Editing a minibinder against a low-complexity protein from Sphingomonadaceae

The target was a low-complexity protein from Sphingomonadaceae, possibly one domain of it: MKIYTSAGQELLDTGDDRSGHDLDSIDLSGRDLRHANLEGFNFSDASLRSVDLRNADLYWAIMFRADLTDADLRDAVLRGADLKEARLAGADLRGANLTQDNVGGATQLQGACLANAKLQGALLTGAKYNDATQFPQGFDPEDQGMKKVTR

The starting minibinder: GEEAGKEVLREIYEEIGLVEEAMKEVEKSDLPPAEAEELSRLLGIARERLIVVSKSDDYEKKRSILDALQGKDPLIKQII

Predicted complex (target, then binder):
Amino acid sequence: MKIYTSAGQELLDTGDDRSGHDLDSIDLSGRDLRHANLEGFNFSDASLRSVDLRNADLYWAIMFRADLTDADLRDAVLRGADLKEARLAGADLRGANLTQDNVGGATQLQGACLANAKLQGALLTGAKYNDATQFPQGFDPEDQGMKKVTR
Amino acid sequence: GEEAGKEVLREIYEEIGLVEEAMKEVEKSDLPPAEAEELSRLLGIARERLIVVSKSDDYEKKRSILDALQGKDPLIKQII
Repeated sequence: MKIYTSAGQELLDTGDDRSGHDLDSIDLSGRDLRHANLEGFNFSDASLRSVDLRNADLYWAIMFRADLTDADLRDAVLRGADLKEARLAGADLRGANLTQDNVGGATQLQGACLANAKLQGALLTGAKYNDATQFPQGFDPEDQGMKKVTR
Repeated sequence: GEEAGKEVLREIYEEIGLVEEAMKEVEKSDLPPAEAEELSRLLGIARERLIVVSKSDDYEKKRSILDALQGKDPLIKQII
């Protein structure tokens, strides 16, 4: 499967026969995916450690249980993304947009680990979290407009 | 359990039906062409995602993906 920028430039080829924007369990750790068009992609269980996703379009992307440890997500669009149980420890989310999608669907962070993540300037209004979500020291999710849910 | 696995699969098929109905309504809508095209594309991605995950034997993955798309149901139903 080939991954492109939003401008249509090829960034990389996964080298396997995948379809349906399905990169389930792929290992793209350390790769350069800046400006990637990843709208609606499935990264469930993927290894995305230290990946460069700056300015990537991750609208409606599924990253359930993905490992995004130390990923660079600055200015990424994550509207309506599923980040439930994702590992985001040390990730850089400054300026990232984690607000709702065009149909009012919330970005989901239930069970995600954001320990030591950088969140300055991130837009988090309406993003869902639960008691299992871990935040950086001194971060207050309610003050950022996030919504606590039971599951 | 086995009962939970049957329930999640039934919910996936119900969600596919809802998305397909919304796709038909967007085609009939008076929305500006750019907005209609964007909604049709996003609904198409949702449908494809549900079909793919329906074939998975990973209950937690099916549940998570379905829950993410079910969270959009109230607004999808407004399209209908």

All structures and binding outcomes here were computed, not measured.

Step 1 paired E38->M with R41->S on the binder's helix 2: probably a worse binder, by the prediction. E38 had hydrogen-bonded to the target's N102, and R41 had formed a salt bridge with the target's E39. The variant could not be placed reliably, so its contacts were unknown, and the loss could not be assigned to either edit. The starting design remained the parent sequence, the best so far on which each step builds.

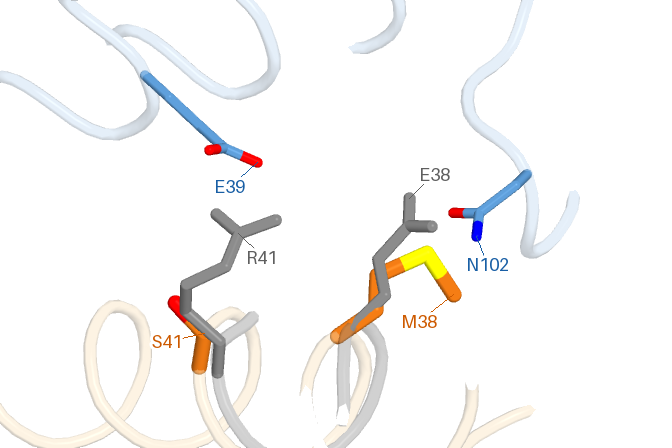
E38->M and R41->S near target E39 and N102, with old side chains gray, new ones orange and target residues blue. Throughout, dashed lines are the polar contacts of just the one model drawn; the discussion ignores those that don't recur across predictions.

In step 2, the model estimated that I45->L, also on helix 2, left binding about unchanged. Isoleucine had rested against the target's G40, whereas leucine lay against E39 and W60. Nearby, binder E48, R49 and V52 picked up contacts with target H21, W60 and G20, respectively. Either aliphatic shape seemed acceptable, and the extra contacts brought no clear benefit, so I45 stayed.

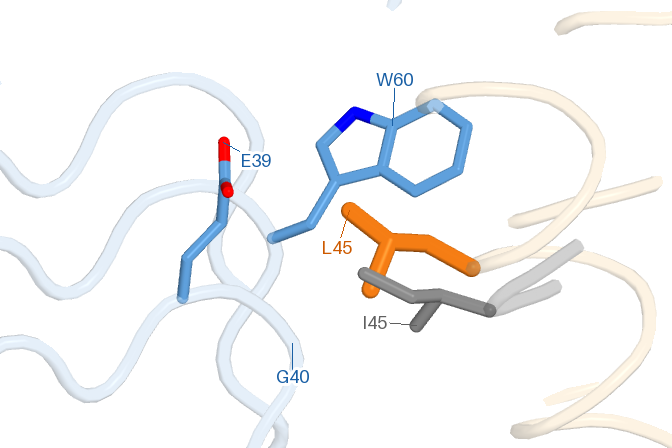
I45->L with target E39, G40 and W60.

Step 3's variant, R49->Q on helix 2, was predicted to bind much more tightly than the parent sequence. Arginine had hydrogen-bonded to the backbone of target G40 and leaned on N42 and I62. Glutamine gave up N42, kept the G40 bond and the I62 contact, and added a hydrogen bond to the backbone of W60. Its neutral amide can both donate and accept hydrogen bonds, which probably suited these backbone groups better than a long cation with no salt-bridge partner. The edit was carried forward.

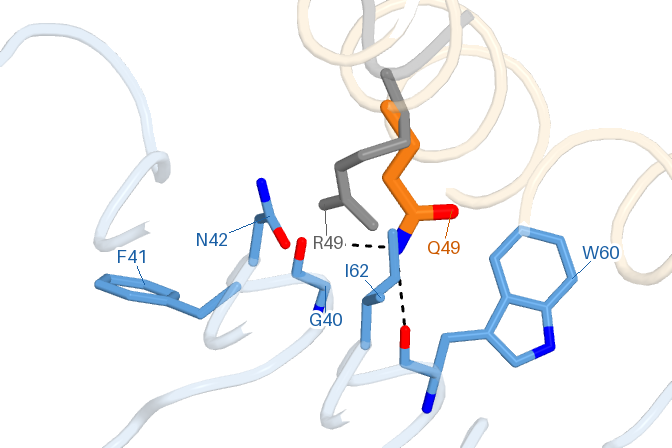
R49->Q with target G40, F41, N42, W60 and I62.

Given E35->R and E38->M on helix 2 in step 4, the model expected improved binding. Position 35 had no lasting contact with the target before or after. Methionine at 38 replaced the hydrogen bond to target N102 with a packing contact, and binder K72 gained a hydrogen bond to the backbone of target G80. Making the binder less negative may have helped beside an acidic target surface, but neither edit was isolated. Both joined the parent sequence. Their success hinted that R41->S had been the trouble in step 1, though the background differed.

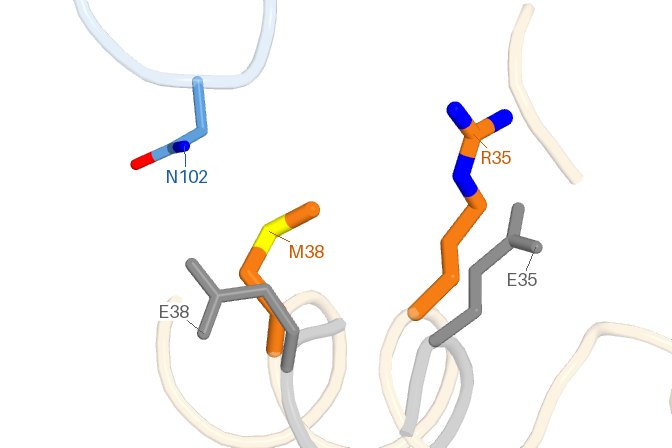
E35->R and E38->M with target N102.

Step 5 evaluated I45->Y on helix 2 and K72->E on helix 3, and the result was a much looser binder in the prediction. I45 had by now been nestled against target E39 and W60. K72 had lain against W60, bonded to the G80 backbone and formed a salt bridge with D101. No trustworthy complex emerged for the variant. Glutamate would face a like charge at D101, and tyrosine might crowd its site, so either could have been responsible. Both were dropped.

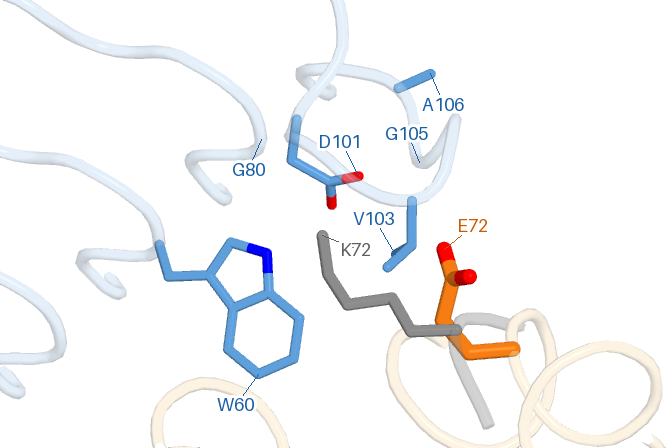
K72->E, laid onto the earlier design's pose, with target W60, G80, D101, V103, G105 and A106.

Step 6 was L69->F on helix 3: probably a far worse binder, according to the model. Leucine had only grazed target W60, while phenylalanine pressed against both W60 and I62. Meanwhile, binder Q49 lost its hydrogen bond to the W60 backbone and K72 lost its bond to the G80 backbone. The ring seems to have gained nonpolar contact by disturbing more valuable polar contacts. L69 was retained.

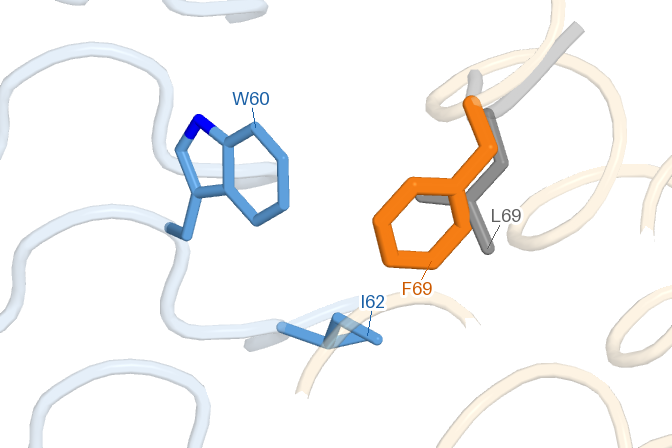
L69->F with target W60 and I62.

For step 7, the model estimated that A46->S on helix 2 with K61->G on helix 3 sharply diminished binding. Alanine had sat against target W60, which serine hardly reached. K61 had formed salt bridges with target D24 and D45 and touched S44 and F64, despite lying near the like-charged R65. Glycine kept only faint contact with F64 and R65. Binder I65 gained contact with F64, but the hydrogen bonds from E48 to target H21 and from S64 to target K84 disappeared. Lost charge pairing and glycine's poor helix propensity were plausible causes, though the serine may have contributed. Neither edit was kept.

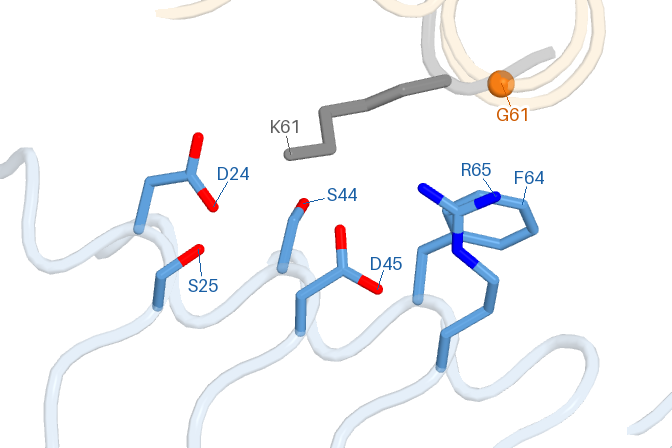
K61->G with target D24, S25, S44, D45, F64 and R65.

The step 8 variant, with D58->Q in the loop before helix 3 and A68->H within that helix, was predicted to bind far less tightly than the parent sequence. D58 had paired with target R65 while sitting close to the like-charged D45. A68 had only brushed target D82, K84 and Q108. The model found no dependable arrangement for the variant. Removing the salt bridge could have mattered, but the histidine's effect could not be separated from it, and both edits were discarded.

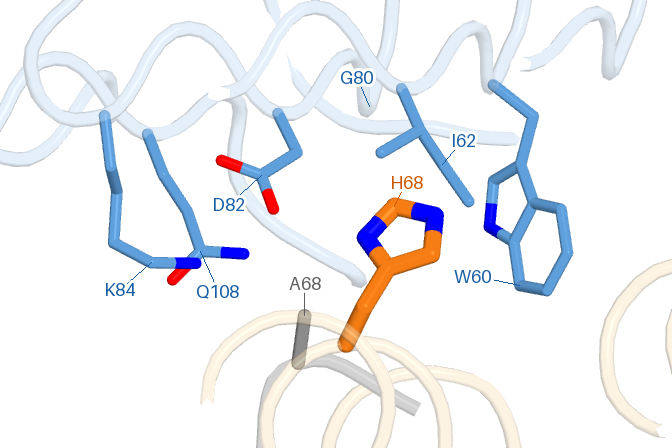
A68->H with target W60, I62, G80, D82, K84 and Q108.

Given V52->R on helix 2 and E60->M on helix 3 in step 9, the model expected greatly diminished binding. Arginine kept valine's contact with target D22 and added a salt bridge to it. Methionine traded E60's salt bridge with target R65 for contact with F64, and binder S64 gained a hydrogen bond to target D82. These contacts did not readily explain so large a drop, although leaving R65 with less acidic company may have played a part. The parent sequence stood.

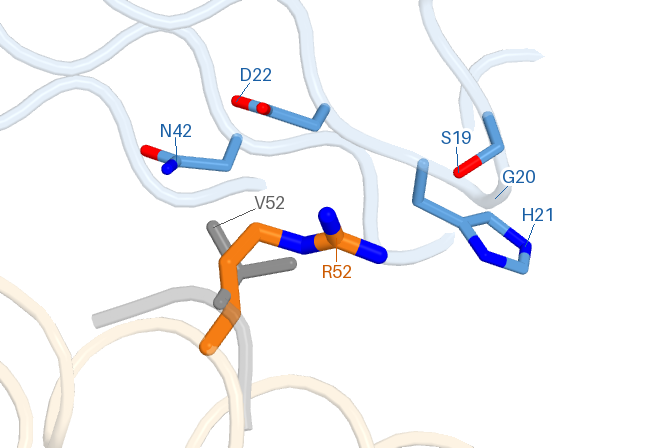
V52->R with target S19, G20, H21, D22 and N42.

Step 10 tested the loop edit D58->L alone, and the predicted result was a far looser binder. Leucine removed both the possible repulsion from target D45 and the salt bridge to R65, and the binder no longer settled into a credible position. Together with step 8, this suggested that the aspartate was worth keeping despite its acidic neighbour, whether for the salt bridge or for shaping the loop. D58 stayed.

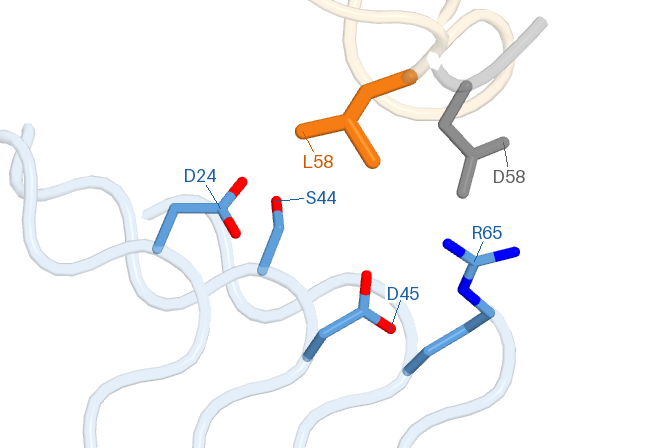
D58->L, laid onto the earlier design's pose, with target D24, S44, D45 and R65.

Step 11 was Q49->N: probably a worse binder, as modelled. Asparagine kept the G40 backbone bond and the I62 contact but lost the bond to the W60 backbone. Helix 2's other contacts shifted too: I45 left target E39 and W60 for H21, A46 lost W60, and L42 gained E39. Binder S64 also gained a hydrogen bond to target D82. The same amide, one methylene shorter, apparently could not span both backbone sites, so glutamine was kept.

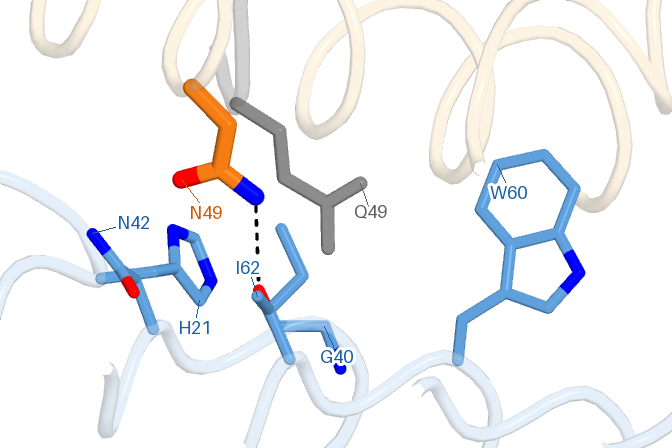
Q49->N with target H21, G40, N42, W60 and I62.

In step 12, the model estimated that A68->F on helix 3 boosted binding. Where alanine had scarcely reached target D82, K84 and Q108, phenylalanine settled against I62, G80, A81, D82 and Q108. The ring probably filled space that alanine had left empty. Unlike phenylalanine at neighbouring position 69, it did so with no noted loss of hydrogen bonds elsewhere. F68 became part of the parent sequence.

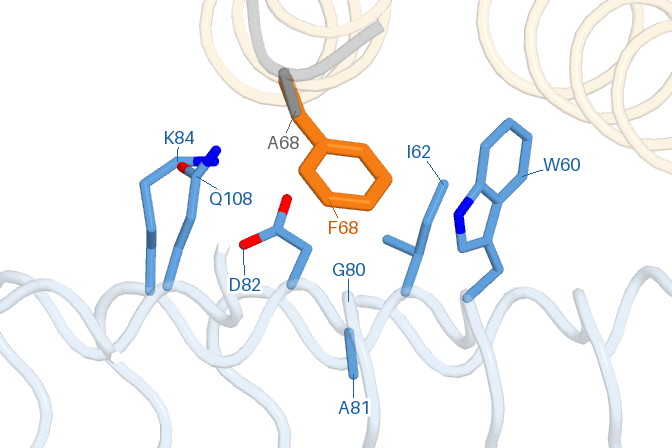
A68->F with target W60, I62, G80, A81, D82, K84 and Q108.

Step 13's Q49->L variant was predicted to bind much less tightly than the parent sequence. Leucine is roughly glutamine's size, but its side chain cannot hydrogen-bond to the backbone of target G40 or W60. No convincing complex was obtained, so any explanation was indirect, but the position appeared to need more than bulk against I62. The edit was rejected.

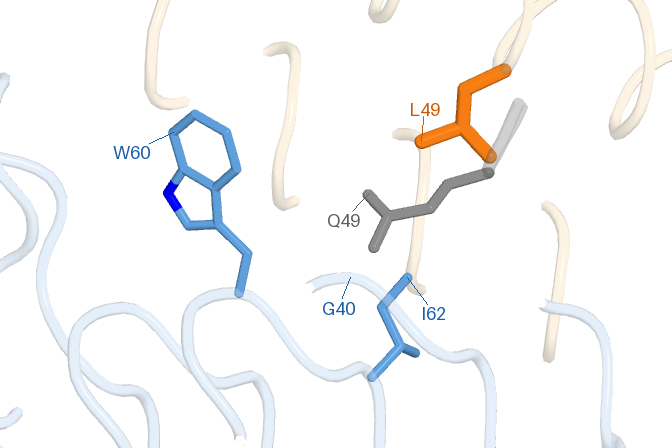
Q49->L with target G40, W60 and I62.

Given E48->D on helix 2 and L75->K on helix 3 in step 14, the model expected essentially unaltered binding. E48 had touched target G20 and H21 and hydrogen-bonded to both the backbone and side chain of H21, whereas the shorter aspartate held no consistent contact. Lysine preserved leucine's contacts with target V103 and G104 and extended to G105. Either both edits mattered little or a gain offset a loss. Neither was carried forward.

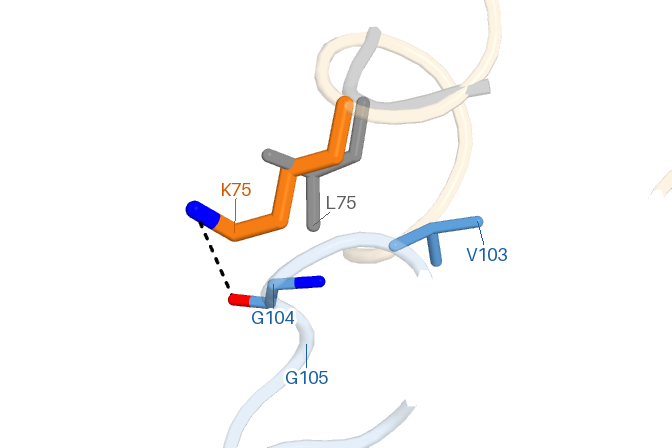
L75->K with target V103, G104 and G105.

Step 15 evaluated Q49->M, and the model's verdict was a much looser binder. Methionine lay against target G40 and I62 but made neither backbone hydrogen bond, and binder I45 lost contact with W60. Length and flexibility evidently did not substitute for the amide. Of the residues tried here, only glutamine bonded to both backbone sites, the likeliest reason it fared best. It was retained.

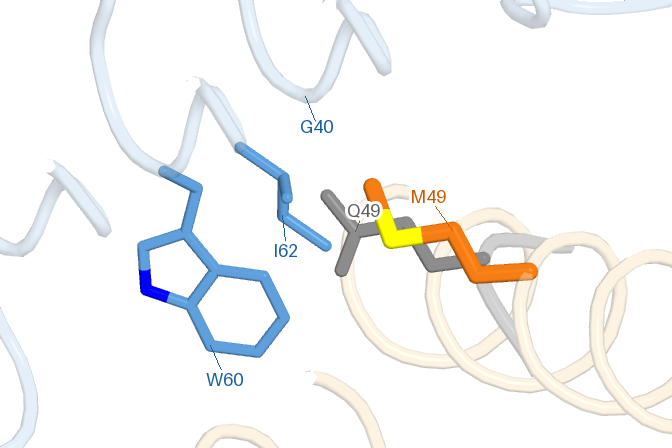
Q49->M with target G40, W60 and I62.

Step 16 was L75->V: probably a worse binder, going by the prediction. Valine still touched target V103 but no longer reached G104. Binder K61 gained packing against target D24, while the backbone of binder S64 lost its hydrogen bond to target K84. Since leucine and lysine both reached G104, side-chain length may have mattered here, and valine's branching near the backbone also suits helices less well. L75 stayed.

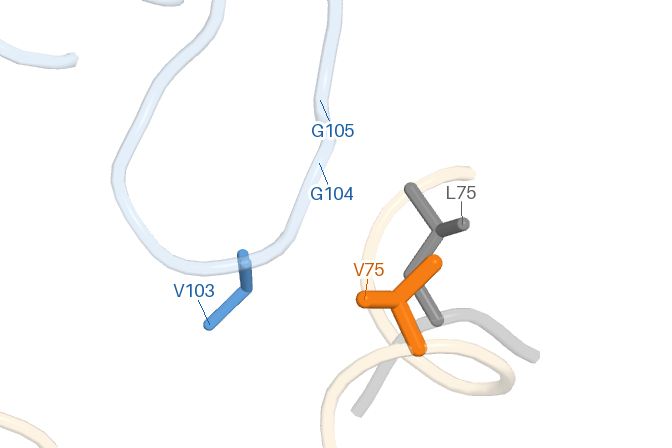
L75->V with target V103, G104 and G105.

For step 17, the model estimated that L42->F on helix 2 together with F68->Y diminished binding. Leucine had contacted target Y59 and W60, but phenylalanine kept only W60. Tyrosine at 68 held I62 and D82 and hydrogen-bonded to the G80 backbone, while giving up the packing against G80, A81 and Q108. Binder K72 lost its W60 contact and its own G80 bond, and I76 lost target V103. The hydroxyl may have displaced K72, though the two edits were not tested apart. Both were dropped.

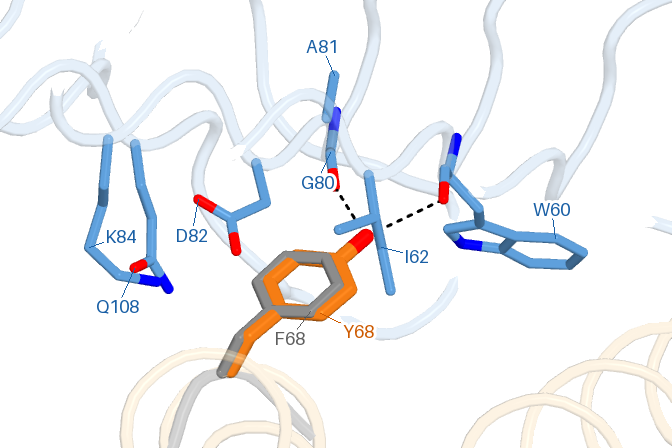
F68->Y with target W60, I62, G80, A81, D82, K84 and Q108.

The step 18 variant, A46->W on helix 2, was predicted to bind less tightly than the parent sequence. Alanine had by then been only skimming target W60, and tryptophan made fuller contact with it. However, binder K72 lost its G80 backbone bond, and I76 and I79 both lost target V103. Much as in step 6, added bulk beside W60 seemed to unsettle helix 3's contacts. A46 was kept.

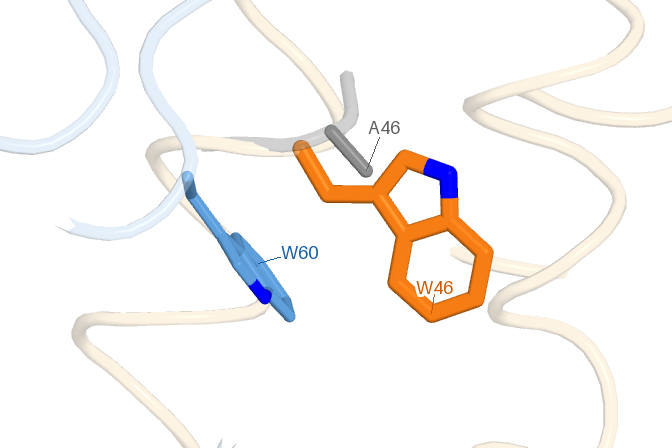
A46->W with target W60.

The best design overall was the one from step 12, carrying E35->R, E38->M, R49->Q and A68->F. It had a confidently modelled interface and was predicted to bind far better than the start.

Its sequence: GEEAGKEVLREIYEEIGLVEEAMKEVEKSDLPPARAEMLSRLLGIAREQLIVVSKSDDYEKKRSILDFLQGKDPLIKQII

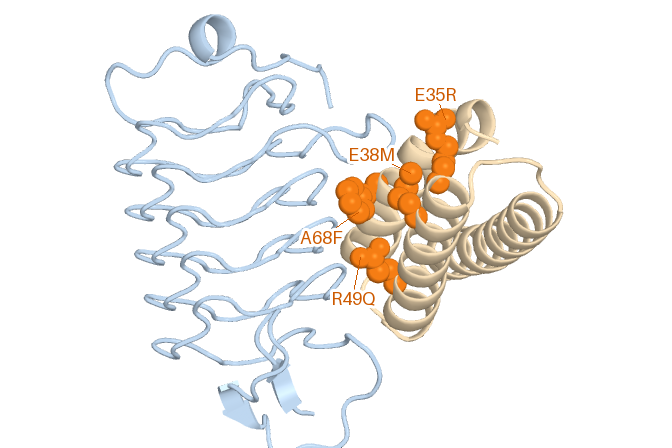
The whole final complex, with the target pale blue, the binder pale orange and side chains that differ from the start as orange spheres.

For this target, the predictions favored a binder whose helices 2 and 3 met the loops around target W60 and I62. The clearest preferences were glutamine at binder position 49, bonding to the G40 and W60 backbones, and phenylalanine at 68, filling the space by I62, G80 and A81. Around these, they favored aliphatic residues at 42, 45 and 69, a small one at 46, and enough length at 75 to reach target V103 and G104. R35 and M38 were favored as a pair.

The predictions also favored keeping the charge pairs: binder D58 with target R65, K61 with D24 and D45, K72 with D101, and R41 with E39, although only D58 was tested alone. They disfavored shorter or nonpolar residues at 49 and large aromatics at 46 or 69, where extra contact with target W60 came with lost backbone hydrogen bonds.